User: How can a small helical binder cover a surface where greasy side chains lie among arginines and lysines, burying the former while accommodating the charges? The target is a TetR family transcriptional regulator from Corynebacterium, and the minibinder has 79 residues.

Target: MQIDEHSYPPSGATQQPDVGLRELKRLRTHRDLADAATSLVLERGYDAVSVEDICEVAKISRRTFFNYFESKDQSVFGNGIIRFNNEDEELFLSGDHDNPVAAMLDQIEAKNREKFLRQMALEGTAEFHREIRRRIQEILRKEPKLSAVVISNFSKSMRLVRSAFEGYFTAHPQSRQSPELPLEQEVTLSVGFIRECVLYSSMHLDIFKTDTPLHDAARVVTTFMRRMP

Starting binder: MSEEELEEFLEDYSEILEFAREYGIRLIRKARRRRAESGSGRPYYEYLSEEEVEAFLEIARFFSNDDNFDRDSLDDLIA

This is the structural model for those sequences.
Amino acid sequence: MQIDEHSYPPSGATQQPDVGLRELKRLRTHRDLADAATSLVLERGYDAVSVEDICEVAKISRRTFFNYFESKDQSVFGNGIIRFNNEDEELFLSGDHDNPVAAMLDQIEAKNREKFLRQMALEGTAEFHREIRRRIQEILRKEPKLSAVVISNFSKSMRLVRSAFEGYFTAHPQSRQSPELPLEQEVTLSVGFIRECVLYSSMHLDIFKTDTPLHDAARVVTTFMRRMP
Amino acid sequence: MSEEELEEFLEDYSEILEFAREYGIRLIRKARRRRAESGSGRPYYEYLSEEEVEAFLEIARFFSNDDNFDRDSLDDLIA
């Protein structure tokens, strides 16, 4: 049986609730902006590229750009190691968590998994991410100071994770796991655990070939700590 | 969706940390070299540009997990 290559079955025949035609267009626009941003920065250097330049190449308005990215550096470097923003903080604070640290791991991993699955709906995603990673590596090789920009974005995310724990424990004192400690100490330990899980999973990802690399990292860290005398 | 695609997606983040670490090491070497060439006893961070010092502070604060890491801490680290 031979299928005619001129006629394609409609892709909409197997619709998924999270990935319709509107979402596919959104994903393509996000991809086009990231493609333009990384190409221009690689060609011209970081400081010589404006948001307006990126928009001109991508044929997308400045207003539309800010629907997809908060900044030029996000369009070039993506989320970096982790992205935890004000919306993520608001979501955490609105929930009801028996164990807030476990809930934070759940929330971060669910967001990462949802993002991954949505991006894989668009054809050629693996090839695109490979090319973007190659460009980012070359950008950082040419302008090593930009690694500090990526690090700064991670630090901003960790400060919002801290703010989320501070707000949640203050509003729900019964949820504290170590109420014998001052609040700021339990918050510091909670953030520290999240930070280590995120960093460990991102530095040893080849060990965690699962759908839950952040929880796998948490299991390793917890097991390792229990062996301390 | 293949296991290889998952692995490539998840691997993006570790390389950024290696570039940051390598850049920090290059700044240490640069500060030491310039101080040695000057013959001065000034703090090491004075041999870097303001932009380089600020980038180095961000990197150092990250790897030490210490938001209070400052220029004096940087000088001690380089020494």

Model: It has to match shape and polarity together. Every outcome here is a prediction drawn from modelled target–binder structures, with nothing measured. Each mutant edits the running best binder and is compared with it.

User: What about F to W at position 62 with N to E at position 65?

Model: Predicted binding is weaker. F62, in binder helix 2, rests against target I151, F154 and L199 and has a backbone hydrogen bond with R195, which the binder's loop residue N65 also touches. The mutant has no reliable pose. Tryptophan may be too bulky, but the edits' effects cannot be separated.

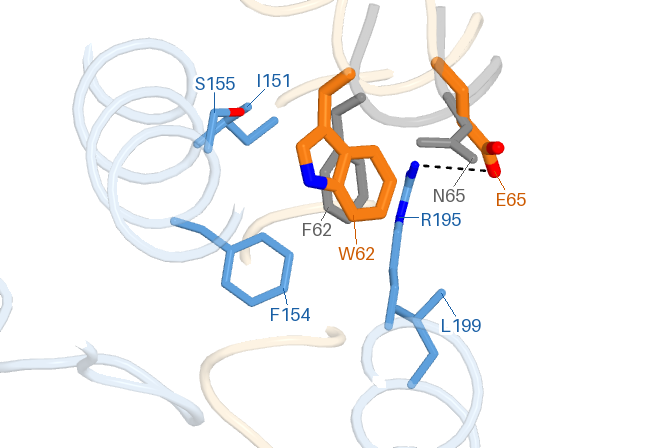
F62W and N65E near target I151, F154, R195 and L199, with old side chains gray, new ones orange and target residues blue. These views use one predicted model apiece and draw its polar contacts as dashes; the description keeps to bonds found in a majority of the models.

User: And E to R at position 11?

Model: Computed binding is about the same. This helix 1 glutamate only grazes target L205, and arginine finds no lasting partner, so the charge reversal probably falls outside the working interface.

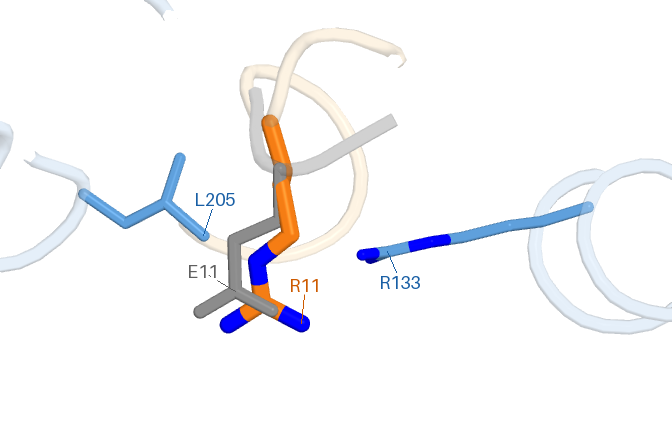
E11R near target R133 and L205.

User: What does A to Q at position 20 do?

Model: The mutant is less likely to bind, by the model. A20, in helix 1, sits against target I151. The glutamine version cannot be placed confidently; a longer, polar side chain may fit this hydrophobic spot poorly.

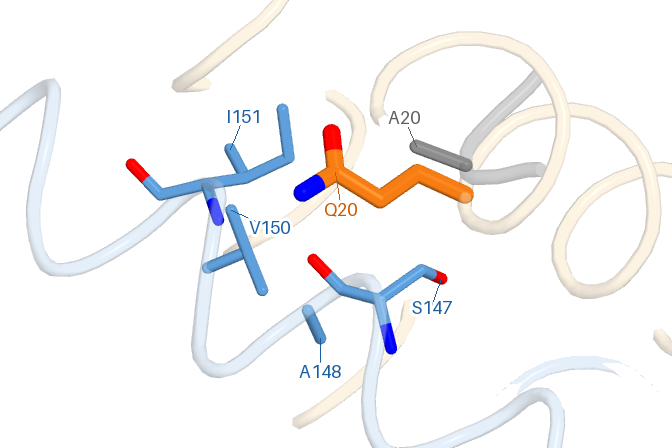
A20Q laid onto the earlier pose, near target S147, V150 and I151.

User: How about E to Y at position 58?

Model: Computed binding goes down. E58, in helix 2, lies against target S152. An aromatic ring may crowd that small polar residue, though the mutant's pose is uncertain.

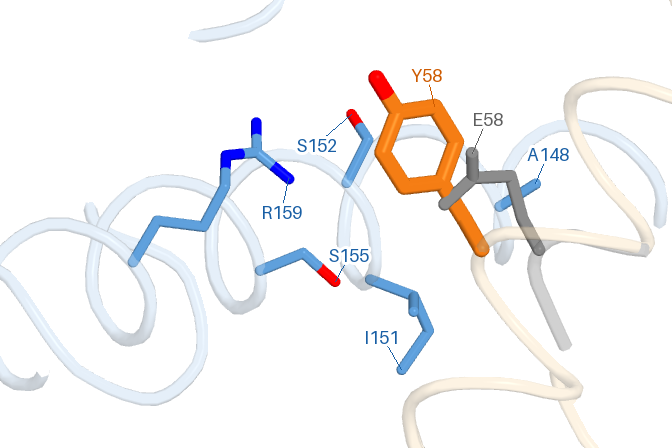
E58Y near target S152, S155 and R159.

User: And F to Y at position 62?

Model: Predicted binding weakens, and no dependable pose emerges. Tyrosine adds only a hydroxyl, which suggests that target I151, F154 and L199 offer it neither room nor a polar partner.

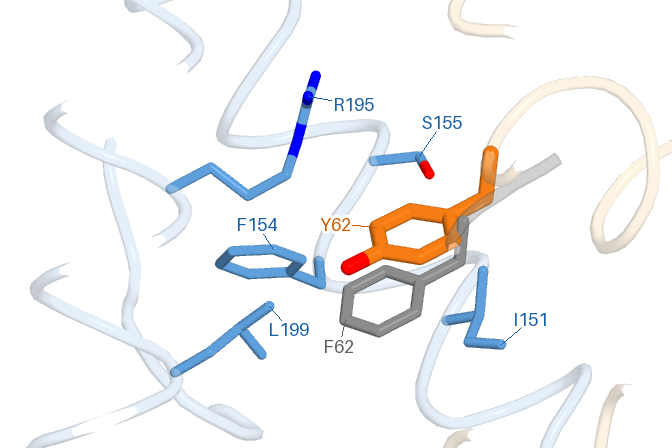
F62Y near target I151, F154 and L199.

User: What happens with Y to I at position 23?

Model: Computed binding drops sharply. Y23, in helix 1, lies against target P144 and K145. The new contacts are unclear, but short, branched isoleucine probably cannot reproduce a flat ring's packing against proline and lysine.

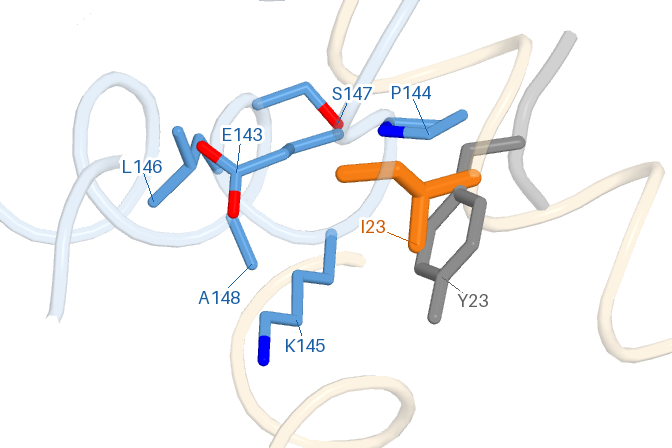
Y23I laid onto the earlier pose, near target P144 and K145.

User: And Y to Q at position 23?

Model: Predicted binding is weaker, with no trustworthy pose. Glutamine can hydrogen bond but lacks the ring, again suggesting that target P144 and K145 favor an aromatic face.

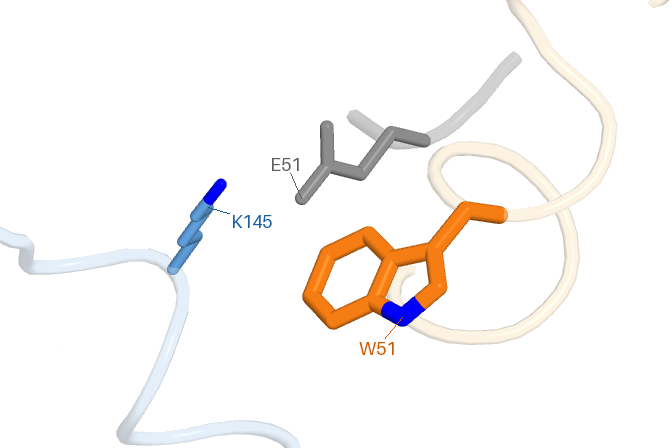
E51W near target K145.

User: Setting position 23 aside, how does E to W at position 51 compare with the running best?

Model: Computed binding barely changes. E51, in helix 2, has no stable contact, whereas tryptophan reaches target K145. The pose shifts: binder E58 gains a hydrogen bond to target S155, while binder F9 and L10 leave target H129 and L205. These changes may cancel.

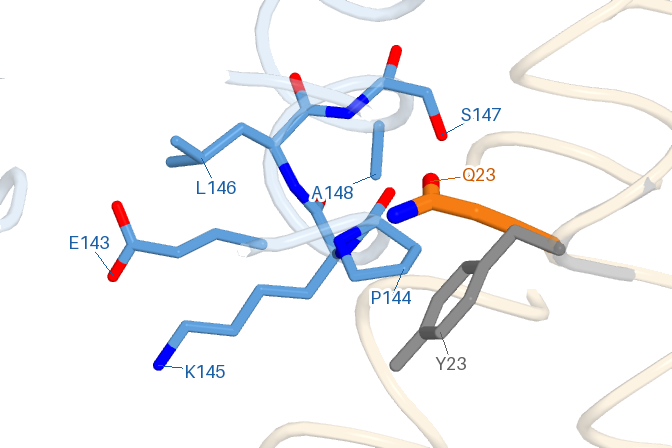
Y23Q laid onto the earlier pose, near target P144 and K145.

User: What about M to I at position 1 with A to R at position 20?

Model: This mutant is far less likely to bind, by the model, and its placement is unresolved. Beforehand, M1 in the terminal loop touches target M120, and A20 touches target I151. Arginine's bulk and charge are a plausible cause, but the other edit may contribute.

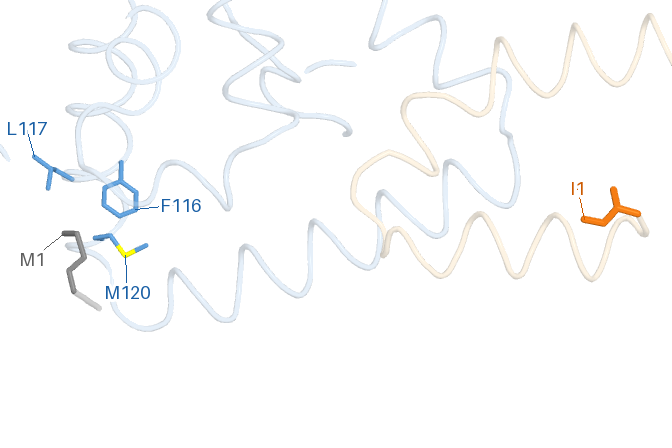
M1I laid onto the earlier pose, near target F116, L117 and M120.

User: And A to N at position 20?

Model: Computed binding falls, leaving no convincing pose. Even this smaller amide seems too large or too polar to replace alanine's methyl beside target I151.

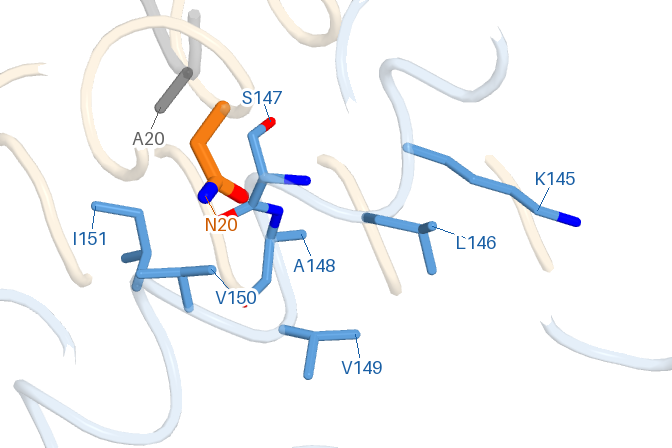
A20N laid onto the earlier pose, near target S147, V150 and I151.

User: What does E to D at position 5 do?

Model: Predicted binding is stronger, and this mutant replaces the starting design as the running best. Neither acid holds a steady target contact from this spot in helix 1. Binder D12 loses its salt bridge to target R133, and binder A20 loosens from target I151. The contacts do not explain the gain.

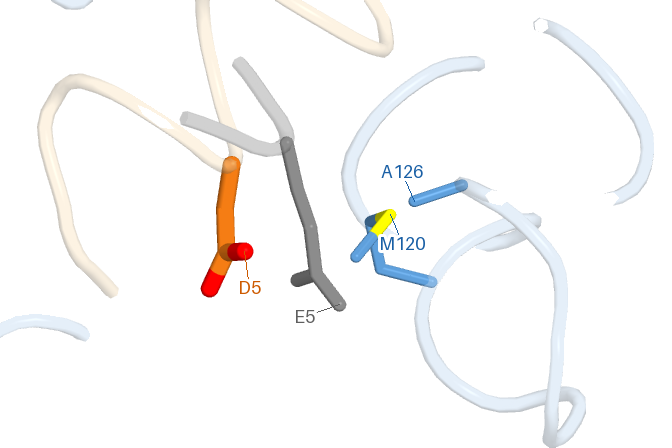
E5D near target M120 and A126.

User: On that background, what about F to Y at position 62?

Model: Computed binding goes down steeply, again without a reliable pose. The repeated loss supports the inference that target I151, F154 and L199 suit an unsubstituted ring.

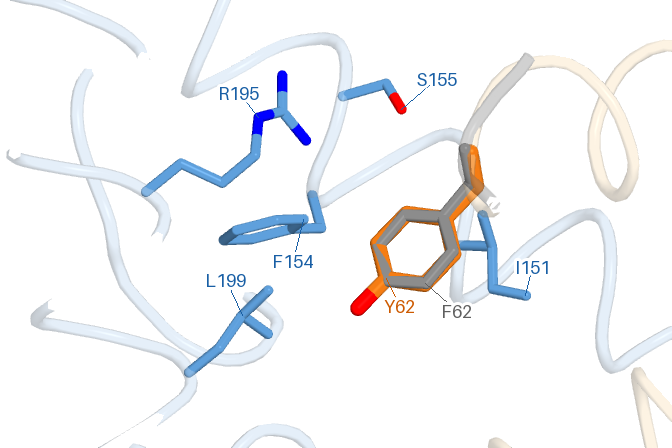
F62Y near target I151, F154, R195 and L199.

User: How about D to F at position 12 with F to I at position 19?

Model: Computed binding goes up, and both helix 1 edits carry forward. D12 only brushes the target, while F12 packs against target R133, I136 and Q137, plausibly burying more nonpolar surface. I19 keeps the old contacts with target L140 and R141 and adds P144.

The pose also shifts. Binder E15 gains a salt bridge to target R141, binder E8 loses one to target R130, and binder F9 trades target F116 and H129 for R133. Neither edit can take sole credit.

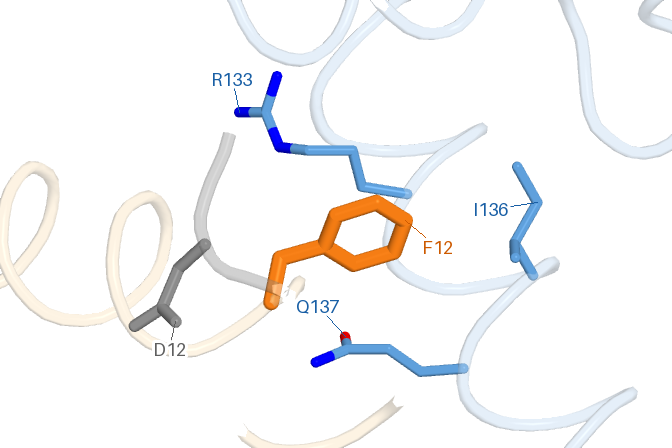
D12F near target R133, I136 and Q137, with the old binder laid onto the new pose.

User: And F to H at position 9?

Model: The mutant is more likely to bind, by the model, and becomes the running best. In helix 1, F9 touches the target's P9 and R133. Histidine stays against R133 and adds a hydrogen bond to it, while binder D5 gains a salt bridge to target R130. A polar ring seems better suited to this charged patch.

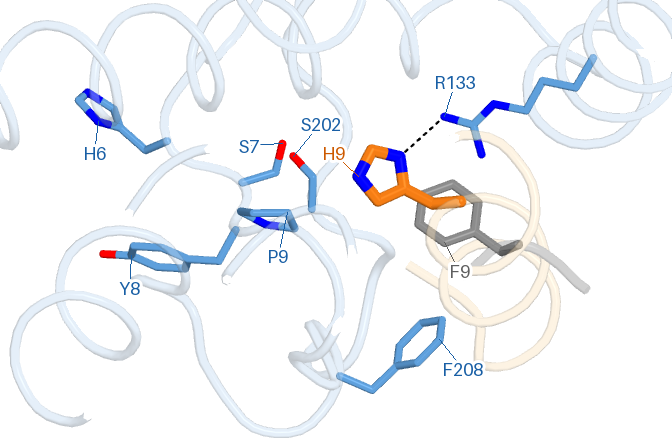
F9H near target P9, R133, S202 and F208.

User: What about F to I at position 12 with A to F at position 20?

Model: Predicted binding is much weaker. I12 gives up the ring's contacts with target R133, I136 and Q137. F20 presses against target S147, V150 and I151, a patch that alanine only skims. The pose shifts, and among other changes binder Y13 and I16 lose target G80 and V150. Lost packing at 12, added bulk at 20, or both could be responsible.

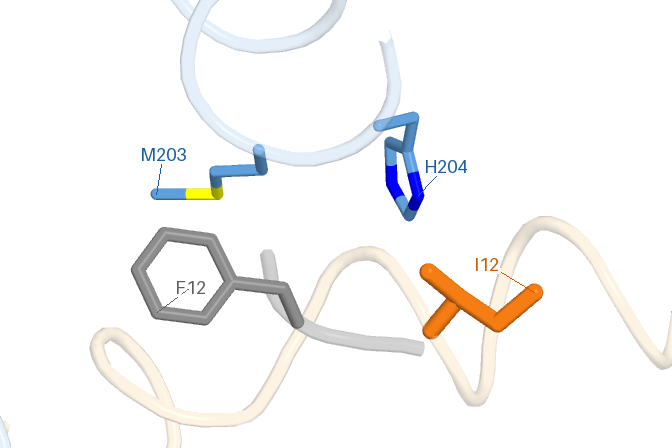
F12I near target M203 and H204, with the old binder laid onto the new pose.

User: And E to D at position 51?

Model: Computed binding holds roughly level, so the running best stays. By now E51 forms a salt bridge with target K145 but also lies near negatively charged target D47. The shorter aspartate keeps neither contact, perhaps shedding attraction and repulsion together.

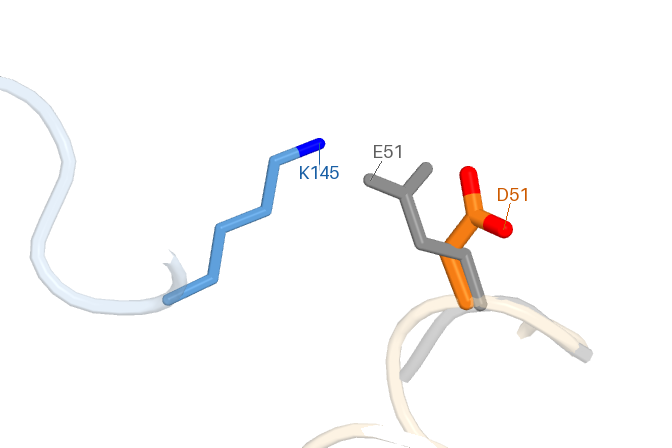
E51D near target K145.

User: Which design is best overall, and what does this target want?

Model: The best carries D5, H9, F12 and I19, and its predicted binding is far stronger than the start's, with a confidently modelled interface.

Final binder: MSEEDLEEHLEFYSEILEIAREYGIRLIRKARRRRAESGSGRPYYEYLSEEEVEAFLEIARFFSNDDNFDRDSLDDLIA

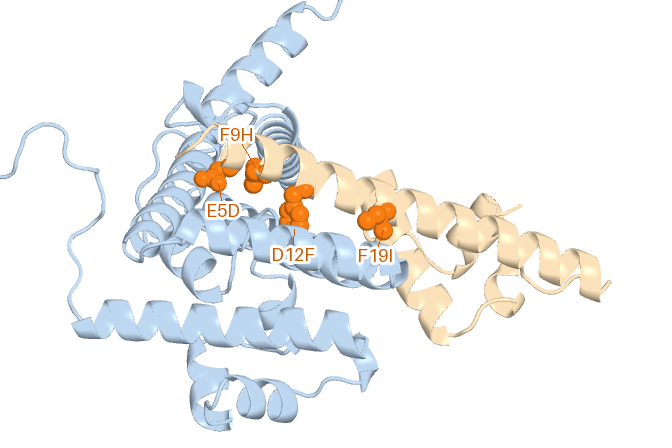
The final complex, with target pale blue, binder pale orange and changed side chains as orange spheres.

The predictions favor a hydrophobic middle: binder I16, L17 and I19 against target L140, P144, V150, I151 and M203. Around it they favor rings, with binder F62 on target I151, F154 and L199, Y23 on target P144 and K145, and Y13 hydrogen bonding to the target backbone at G80 and I81. F12 also appears useful, though its edits always come paired with another. Polar binder residues suit the target's arginines: D5 with R130, H9 with R133 and E15 with R141.

The predictions disfavor larger side chains at binder position 20, removing the ring at 23, and tyrosine at 58 or 62. The edits at 11 and 51 make little difference.